Substitutions in a minibinder against ribosomal protein bS20

The starting design was a helical minibinder of 92 residues, with its second and third helices lying against the target, small ribosomal subunit protein bS20 from Candidatus Omnitrophota. All structures and binding outcomes described here were computed, and none was measured.

Target sequence: MPQRKCASKRLRVDKTRSLANAEKRSQIKKEIKNFRSLVTQGKIDEAKAQLKAVFAKLDRAVSKGILHKNTASRRKSYLSRVLNKKA

Starting binder sequence: SKEEIVKEFEKRIDKMLKRSKDSSKDKIIDEYFDVVIEFLEDFDLDEDVVEKIFDKLDNLDEMLDEYKDISPEELRKILIKNEKEIIMIILQ

Computed backbone of the complex, before any changes:
Amino acid sequence: MPQRKCASKRLRVDKTRSLANAEKRSQIKKEIKNFRSLVTQGKIDEAKAQLKAVFAKLDRAVSKGILHKNTASRRKSYLSRVLNKKA
Amino acid sequence: SKEEIVKEFEKRIDKMLKRSKDSSKDKIIDEYFDVVIEFLEDFDLDEDVVEKIFDKLDNLDEMLDEYKDISPEELRKILIKNEKEIIMIILQ
Repeated sequence: MPQRKCASKRLRVDKTRSLANAEKRSQIKKEIKNFRSLVTQGKIDEAKAQLKAVFAKLDRAVSKGILHKNTASRRKSYLSRVLNKKA
Repeated sequence: SKEEIVKEFEKRIDKMLKRSKDSSKDKIIDEYFDVVIEFLEDFDLDEDVVEKIFDKLDNLDEMLDEYKDISPEELRKILIKNEKEIIMIILQ
């Protein structure tokens, strides 16, 4: 077992590569795809609701060690920009 | 075209690396991610491509947490490797 400060890092990497974590990442990607589809269709109220659900799942993935906190934060910002673009 | 998109991406990363040659490691890292995200905002890439690029950014974040004591030169090599991985994703 790791004896360094990086023990939690190694466990997070192992979780990222497990089948269950892969399925959770895939679920998040599907919900992001749904969000983008709603934006493209102009269904902004539905897109806002879907974005809140995506944010919650990204936060959960960070707490479970499936995603790095910085990447999740940048993804939230990017998706907010997709929703709020020029208009 | 994909090739034109890649050339623009390479240009932005090259400009960032040149402007940041005397910057701290943390600033170089922040600027790299900012350039990648701004690039994704500016170009209307396919959803699957964007998601694969974010996967590479997550891997980069994890790697940089593990190697906090690397030199700025080693950091730039890591960023260039990540840039090349992103280019491969765009061109697929």

The target presented a strongly basic face. From helix 2, the binder's Phe33 rested against the target's Arg74, while Leu40 and Glu41 met its Tyr78, which Val50 and Phe54 approached from helix 3. Acidic side chains ran along that third helix, with Glu51, Asp55 and Asp61 forming salt bridges to the target's Arg75, Lys29 and Arg74, respectively. This design was the first baseline, and each round modified the best design found up to then.

Round 1 made Asp58→Glu + Asp61→Gln, and the modelled interface improved. Asp58 had hydrogen-bonded to the backbone of the target's His68, whereas the longer glutamate reached salt bridges with the target's Arg25 and Arg75. Gln61 stayed against His68 but gave up the aspartate's bonds to the target's Thr71 and Arg74. The extra reach at 58 may have paid for that, although the pose also shifted and neither substitution was tested alone. Both entered the baseline.

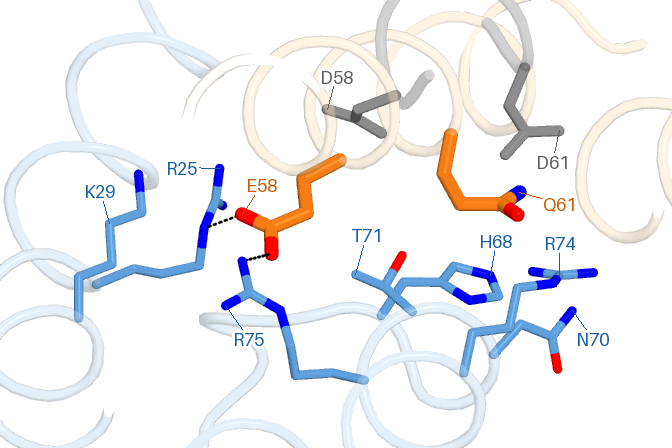
Asp58→Glu + Asp61→Gln near the target's Arg25, His68, Thr71, Arg74 and Arg75, with old side chains gray, new ones orange and target residues blue. Only one of the repeated predictions is pictured each time, with dashes for its possible hydrogen bonds; the description keeps to bonds found in a majority of the models.

In round 2, Asp14→Ser + Glu51→His was strongly disfavored by the calculation, which could not place the binder reliably. The binder's Asp14 had no steady contact with the target, so the likelier cause was removing the charge that Glu51 had paired with the target's Arg75.

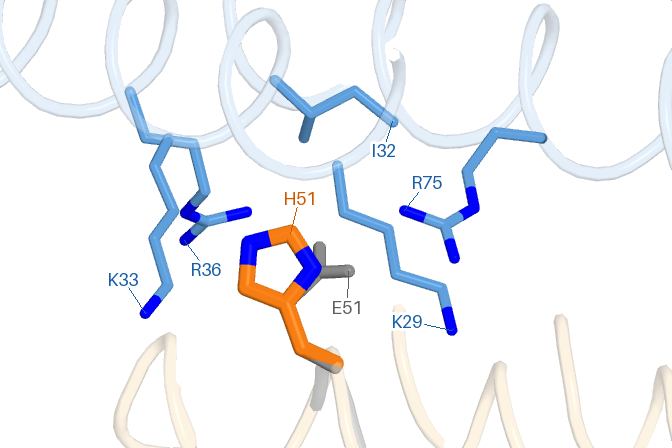
Glu51→His, laid onto the earlier pose, near the target's Lys29, Arg36 and Arg75.

Round 3 tried Glu47→Tyr + Phe54→Gln, for a large predicted loss. Tyr47 kept the contact with the target's Arg36 and added Lys33. Phe54, however, had lain against both Arg75 and Tyr78 of the target, and glutamine met only Arg75. Losing the contact between aromatic rings probably mattered.

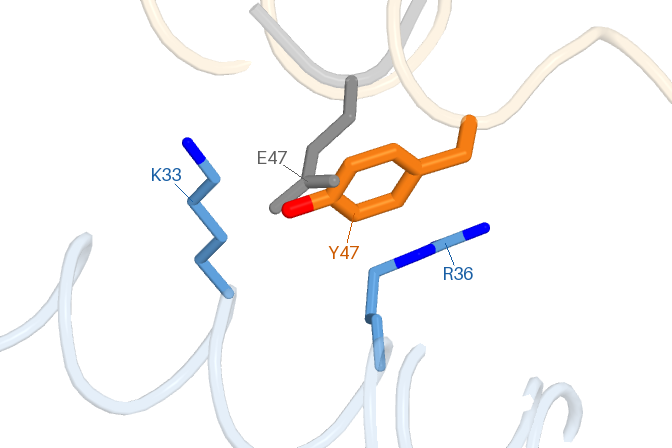
Glu47→Tyr beside the target's Lys33 and Arg36.

With Phe33→Thr + Asp55→Glu in round 4, the modelled interaction got much weaker. Thr33 still touched the target's Arg74, but Glu55 only grazed Lys29, the aspartate's salt-bridge partner. The binder's Asp30 also lost its bridge to Arg74, and Leu40 left the target's Tyr78. Keeping the charge at 55 had not preserved the pairing.

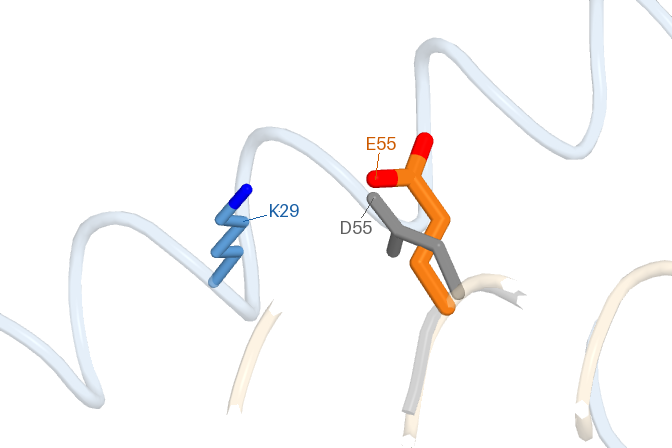
Asp55→Glu beside the target's Lys29.

Round 5 introduced Glu41→His + Glu51→Pro, and the binder was predicted to bind far more weakly, with no dependable placement. The two glutamates had formed salt bridges with the target's Arg81 and Arg75. Proline also lacks the backbone NH that a helix needs, so it may have distorted helix 3.

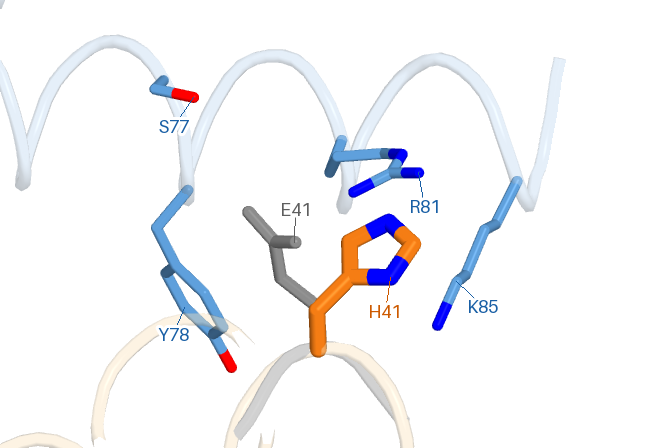
Glu41→His, laid onto the earlier pose, near the target's Tyr78, Arg81 and Lys85.

In round 6, Glu51→Gln + Met63→Tyr made the modelled interface deteriorate sharply. The neutral Gln51 hydrogen-bonded to the target's Arg36 instead of pairing with Arg75. The pose shifted, taking the binder's Asp55 from the target's Lys29 to Lys33 and Arg36, and separating Leu40 from the target's Tyr78. Position 63 made no steady contact either way, which suggested that the charge at 51 helped hold the binder in register.

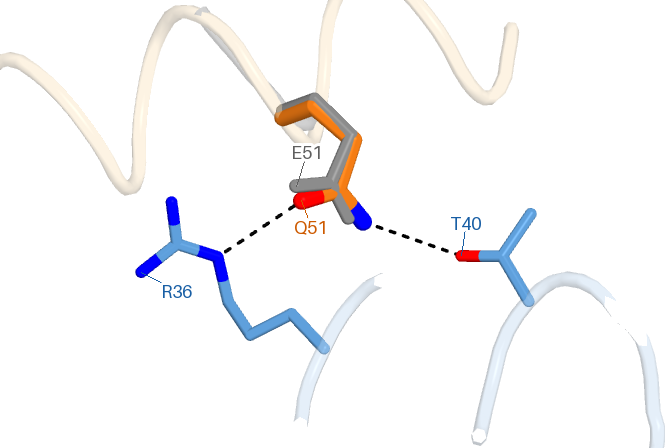
Glu51→Gln, with the old binder laid onto the new pose, near the target's Arg36 and Thr40.

Round 7 combined Glu38→Gln + Glu47→Ile + Glu62→Tyr and gave a predicted gain. Ile47 lay against the target's Lys33 as well as Arg36, whose long aliphatic stems can accommodate a hydrophobic neighbor. Glu62 had bonded to the target's Ser18, Asn21 and Arg25, while Tyr62 settled against His68 and hydrogen-bonded to its backbone. Position 38 made no steady contact before or after.

The pose moved, bringing the binder's Asp44 and Asp48 into salt bridges with the target's Arg36 and Lys33. The binder's Glu58 exchanged its bridge to Arg75 for a hydrogen bond to the His68 backbone. The credit could not be divided, and all three substitutions were carried forward.

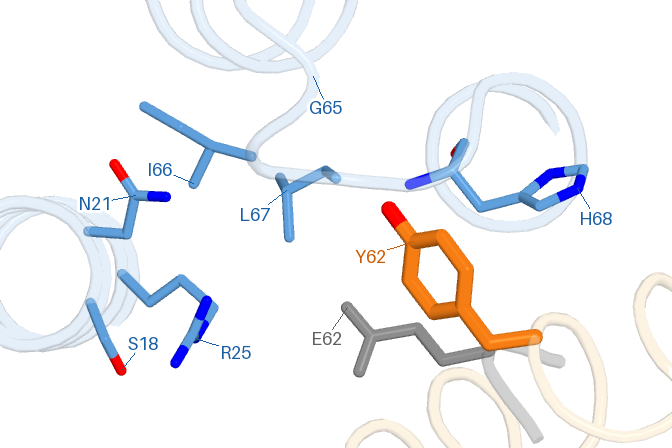
Glu62→Tyr with the target's Ser18, Asn21, Arg25 and His68.

Round 8, Ile37→Ala + Glu58→Arg, was heavily disfavored, and no trustworthy complex emerged. Alanine cut back a side chain that had rested on the target's Arg74. Arginine replaced an acceptor of hydrogen bonds from the target's His68 backbone and Thr71, and put positive charge on an already basic face. Either could have been damaging.

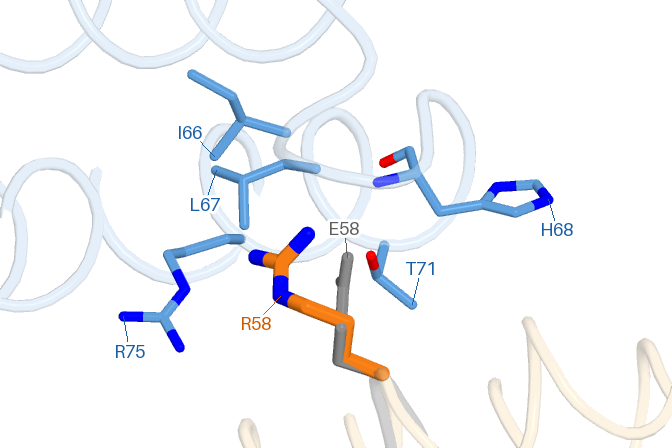
Glu58→Arg, laid onto the earlier pose, near the target's Leu67, His68, Thr71 and Arg75.

Round 9 tested Asp65→Asn alone, and the modelled interaction got weaker. The aspartate had hydrogen-bonded to the target's His68, which asparagine merely brushed. The binder's Glu58 lost its bond to that residue's backbone too, and Asp30 and Asp44 lost their salt bridges. The two side chains are similar in size, so the carboxylate itself seemed to matter.

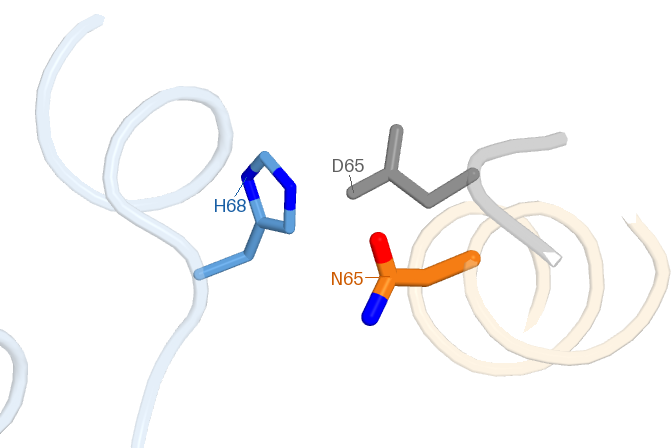
Asp65→Asn beside the target's His68.

Glu58→His, in round 10, was predicted to bind much more weakly. Histidine hydrogen-bonded to the target's Arg25 and abandoned the glutamate's contacts with Leu67, His68 and Thr71. Farther away, the binder's Ile47 parted from the target's Lys33. This single substitution suggested that an acid at 58 helped seat the whole helix.

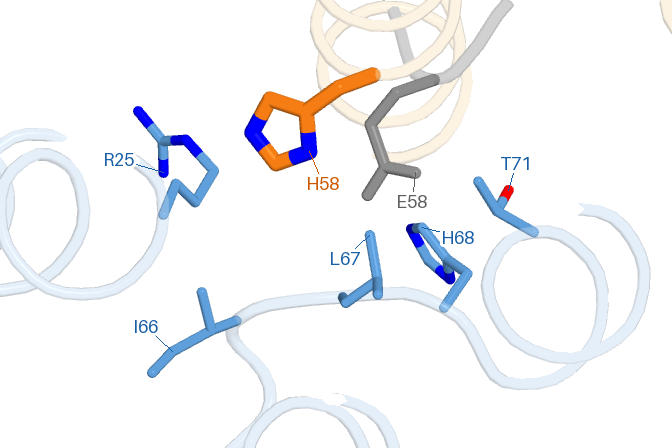
Glu58→His near the target's Arg25, Leu67, His68 and Thr71.

Round 11 brought Phe54→Ile + Glu58→Lys and a large predicted loss, with the binder's position left uncertain. Isoleucine is hydrophobic but lacks the flat ring that had met the target's Arg75 and Tyr78. Lysine reversed the charge at a position already shown to be sensitive, so the effect of isoleucine could not be read separately.

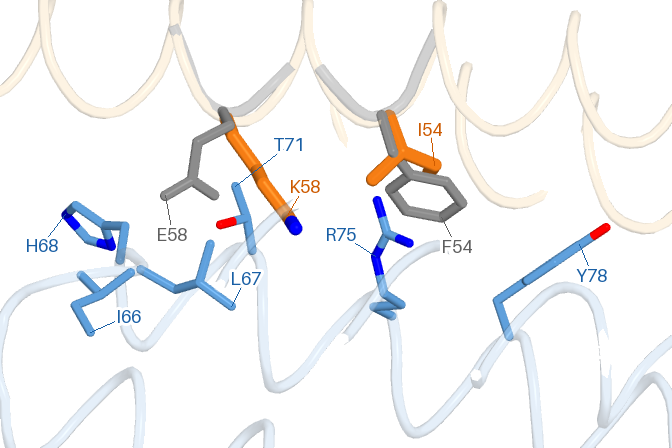
Phe54→Ile + Glu58→Lys, laid onto the earlier pose, near the target's His68, Thr71, Arg75 and Tyr78.

In round 12, Ile47→Pro + Phe54→Arg made the modelled interface deteriorate severely, leaving no credible pose. Proline removed the branched side chain that had lain against the target's Lys33 and Arg36. Arginine put positive charge where the phenyl ring had met the target's Arg75, presumably inviting repulsion.

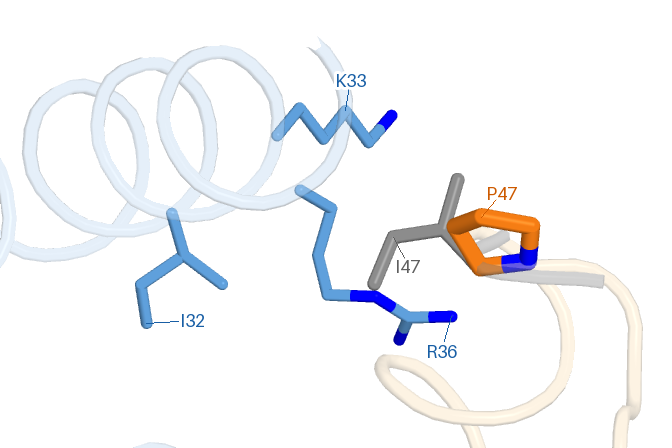
Ile47→Pro, laid onto the earlier pose, near the target's Ile32, Lys33 and Arg36.

Round 13 joined Phe33→Leu + Asp55→Glu + Asp65→Glu, and the calculation strongly disfavored the set. Leu33 remained against the target's Arg74. Both lengthened acids lost their polar interactions, with Glu55 scarcely reaching the target's Lys29 and Glu65 touching His68 without a hydrogen bond. Aspartate's shorter length may fit these sites better, though Asp55→Glu was only ever tested alongside a change at Phe33.

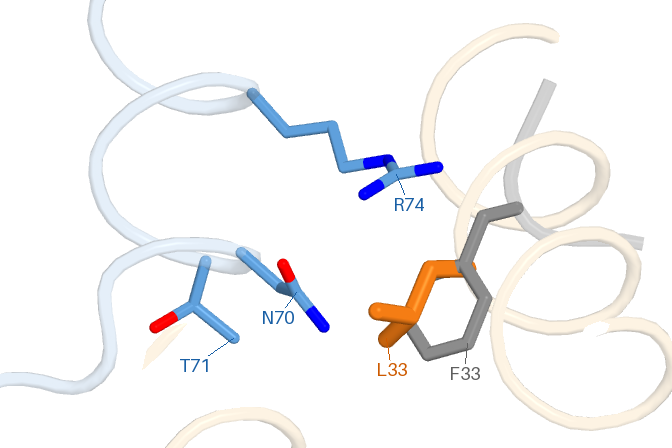
Phe33→Leu near the target's Asn70, Thr71 and Arg74.

Round 14 took Met63→Tyr by itself, and predicted binding was essentially unchanged. Neither side chain engaged the target steadily, and the baseline stayed as it was. Although the background now differed, this strengthened the case that Glu51→Gln had caused the loss in round 6.

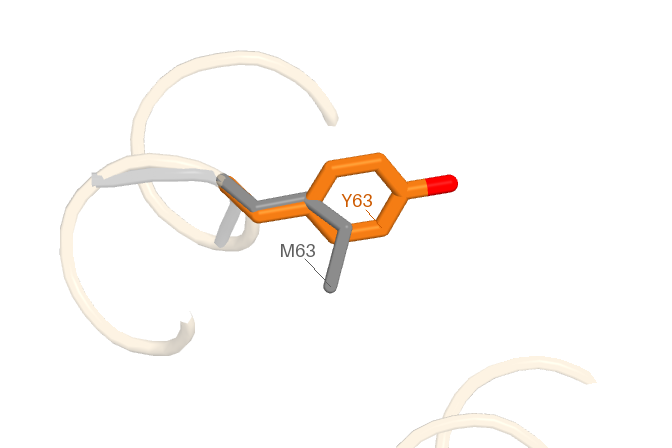
Met63→Tyr, with no target residue close enough to be drawn.

With Leu45→Tyr + Ile47→Leu + Tyr62→Asn in round 15, the binder was predicted to bind more weakly. Position 45 traded a glancing contact with the target's Arg36 for one with Tyr78. Leu47 left the target's Lys33 and reached Phe35, Tyr78 and Leu79 while keeping Arg36. Asn62 retained little of the tyrosine's contact with the target's His68, and the binder's Asp48 lost its bridge to Lys33. The added hydrophobic contact apparently did not compensate.

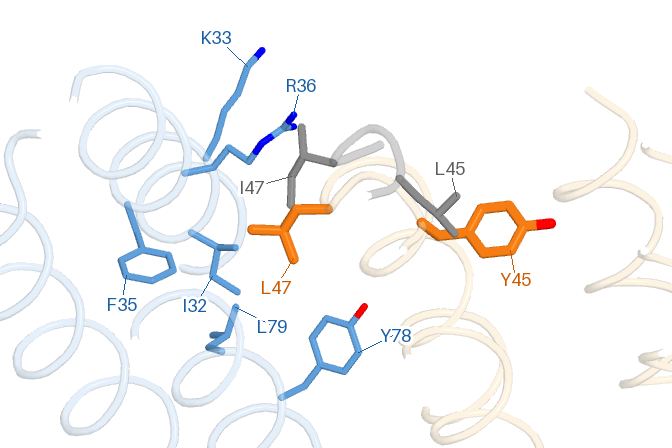
Leu45→Tyr + Ile47→Leu near the target's Lys33, Phe35, Arg36, Tyr78 and Leu79.

Round 16 made Glu41→Gln + Asp44→Gly + Phe54→Tyr, and the modelled interaction weakened greatly. Gln41 replaced the salt bridge to the target's Arg81 with a hydrogen bond and lost the backbone bond to Lys85. Gly44 gave up the bridge to the target's Arg36. Tyr54 kept the phenylalanine's partners, but nearby Glu58 lost its hydrogen bonds to the target's His68 and Thr71. The contacts did not single out a cause.

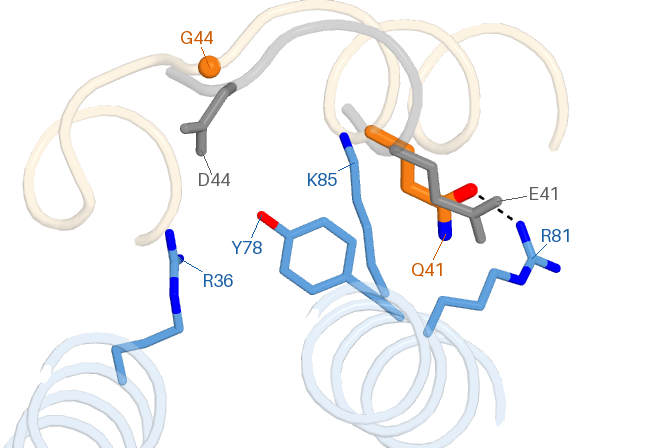
Glu41→Gln + Asp44→Gly near the target's Arg36, Tyr78, Arg81 and Lys85.

In round 17, Asp22→Gly + Ser23→Leu + Phe39→Ile left the modelled interface about as good as before and was not kept. None of these positions held a steady contact with the target. The bridge from the binder's Asp44 to the target's Arg36 disappeared at no evident cost, suggesting that it was dispensable.

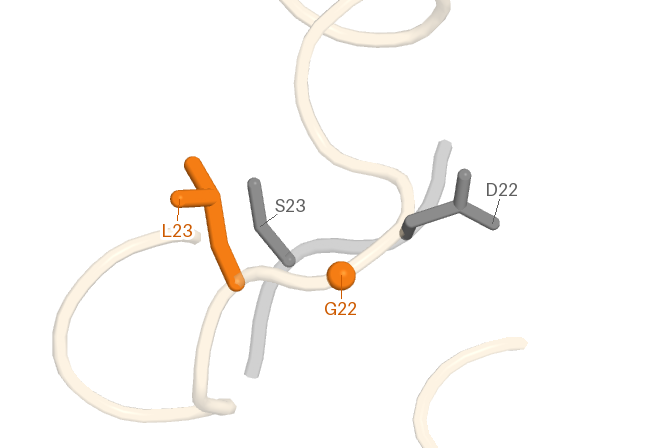
Asp22→Gly + Ser23→Leu, with no target residue close enough to be drawn.

Round 18 tested Glu41→Val, which the calculation favored. Valine gave up the salt bridge to the target's Arg81 but stayed against Tyr78 and Arg81 and kept the backbone hydrogen bond to Lys85. The binder's Asp34 and Gln38 took over the polar contacts with Arg81, and Ile37 reached Tyr78, although Asp30 and Glu58 lost some interactions. A compact nonpolar side chain probably suited the tyrosine ring and arginine stem while letting neighbors satisfy the charge. It entered the baseline.

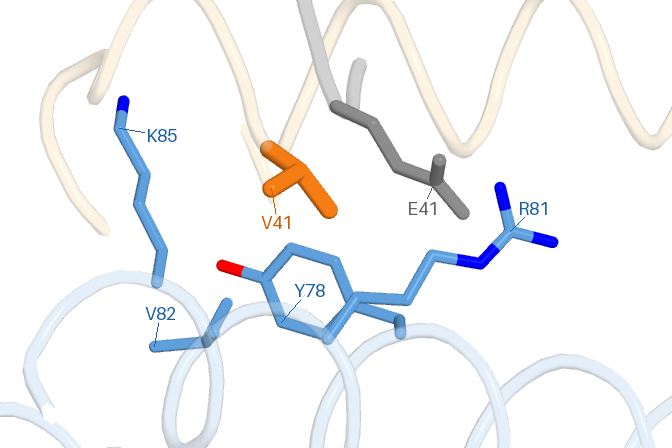
Glu41→Val beside the target's Tyr78, Arg81, Val82 and Lys85.

That design was the best of the run, with a confidently modelled interface and a large predicted gain over the start. It carried Glu38→Gln + Glu41→Val + Glu47→Ile + Asp58→Glu + Asp61→Gln + Glu62→Tyr.

Final binder sequence: SKEEIVKEFEKRIDKMLKRSKDSSKDKIIDEYFDVVIQFLVDFDLDIDVVEKIFDKLENLQYMLDEYKDISPEELRKILIKNEKEIIMIILQ

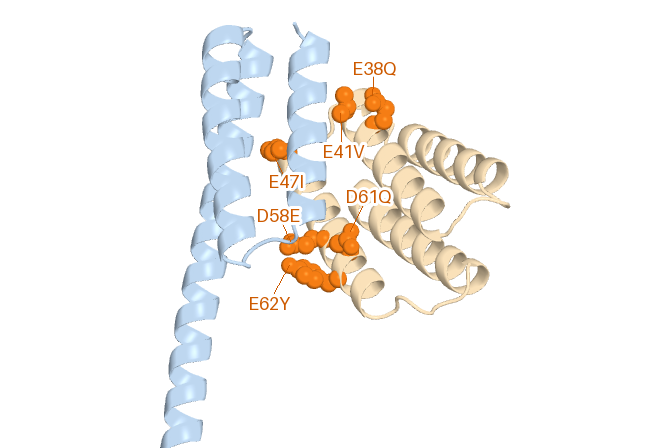
The whole final complex, with the target pale blue, the binder pale orange and side chains that differ from the start as orange spheres.

For this target, the predictions favored a nonpolar patch bordered by well-placed acids. The binder's Ile37, Leu40, Val41, Val50 and Phe54 gathered around the target's Tyr78, with Phe33 against Arg74 and Ile47 against Lys33 and Arg36. Valine at 41 was the one gain traced to a single substitution. Every variant lacking Phe33 or Phe54 fared much worse, though each carried other changes.

The favored acids were Glu51 for the target's Arg75, Asp55 for Lys29 and Glu58 near Arg25 and Thr71, supported by Asp34 at Arg81 and Asp48 at Lys33. Around the target's His68, the best model used a polar Gln61, an aromatic Tyr62 and a short, charged Asp65. The predictions argued against neutralizing 51, 58 or 65, lengthening the aspartates at 55 and 65, putting positive charge at 54 or 58, and placing proline in helix 3. Changes confined to positions away from the interface offered no predicted benefit.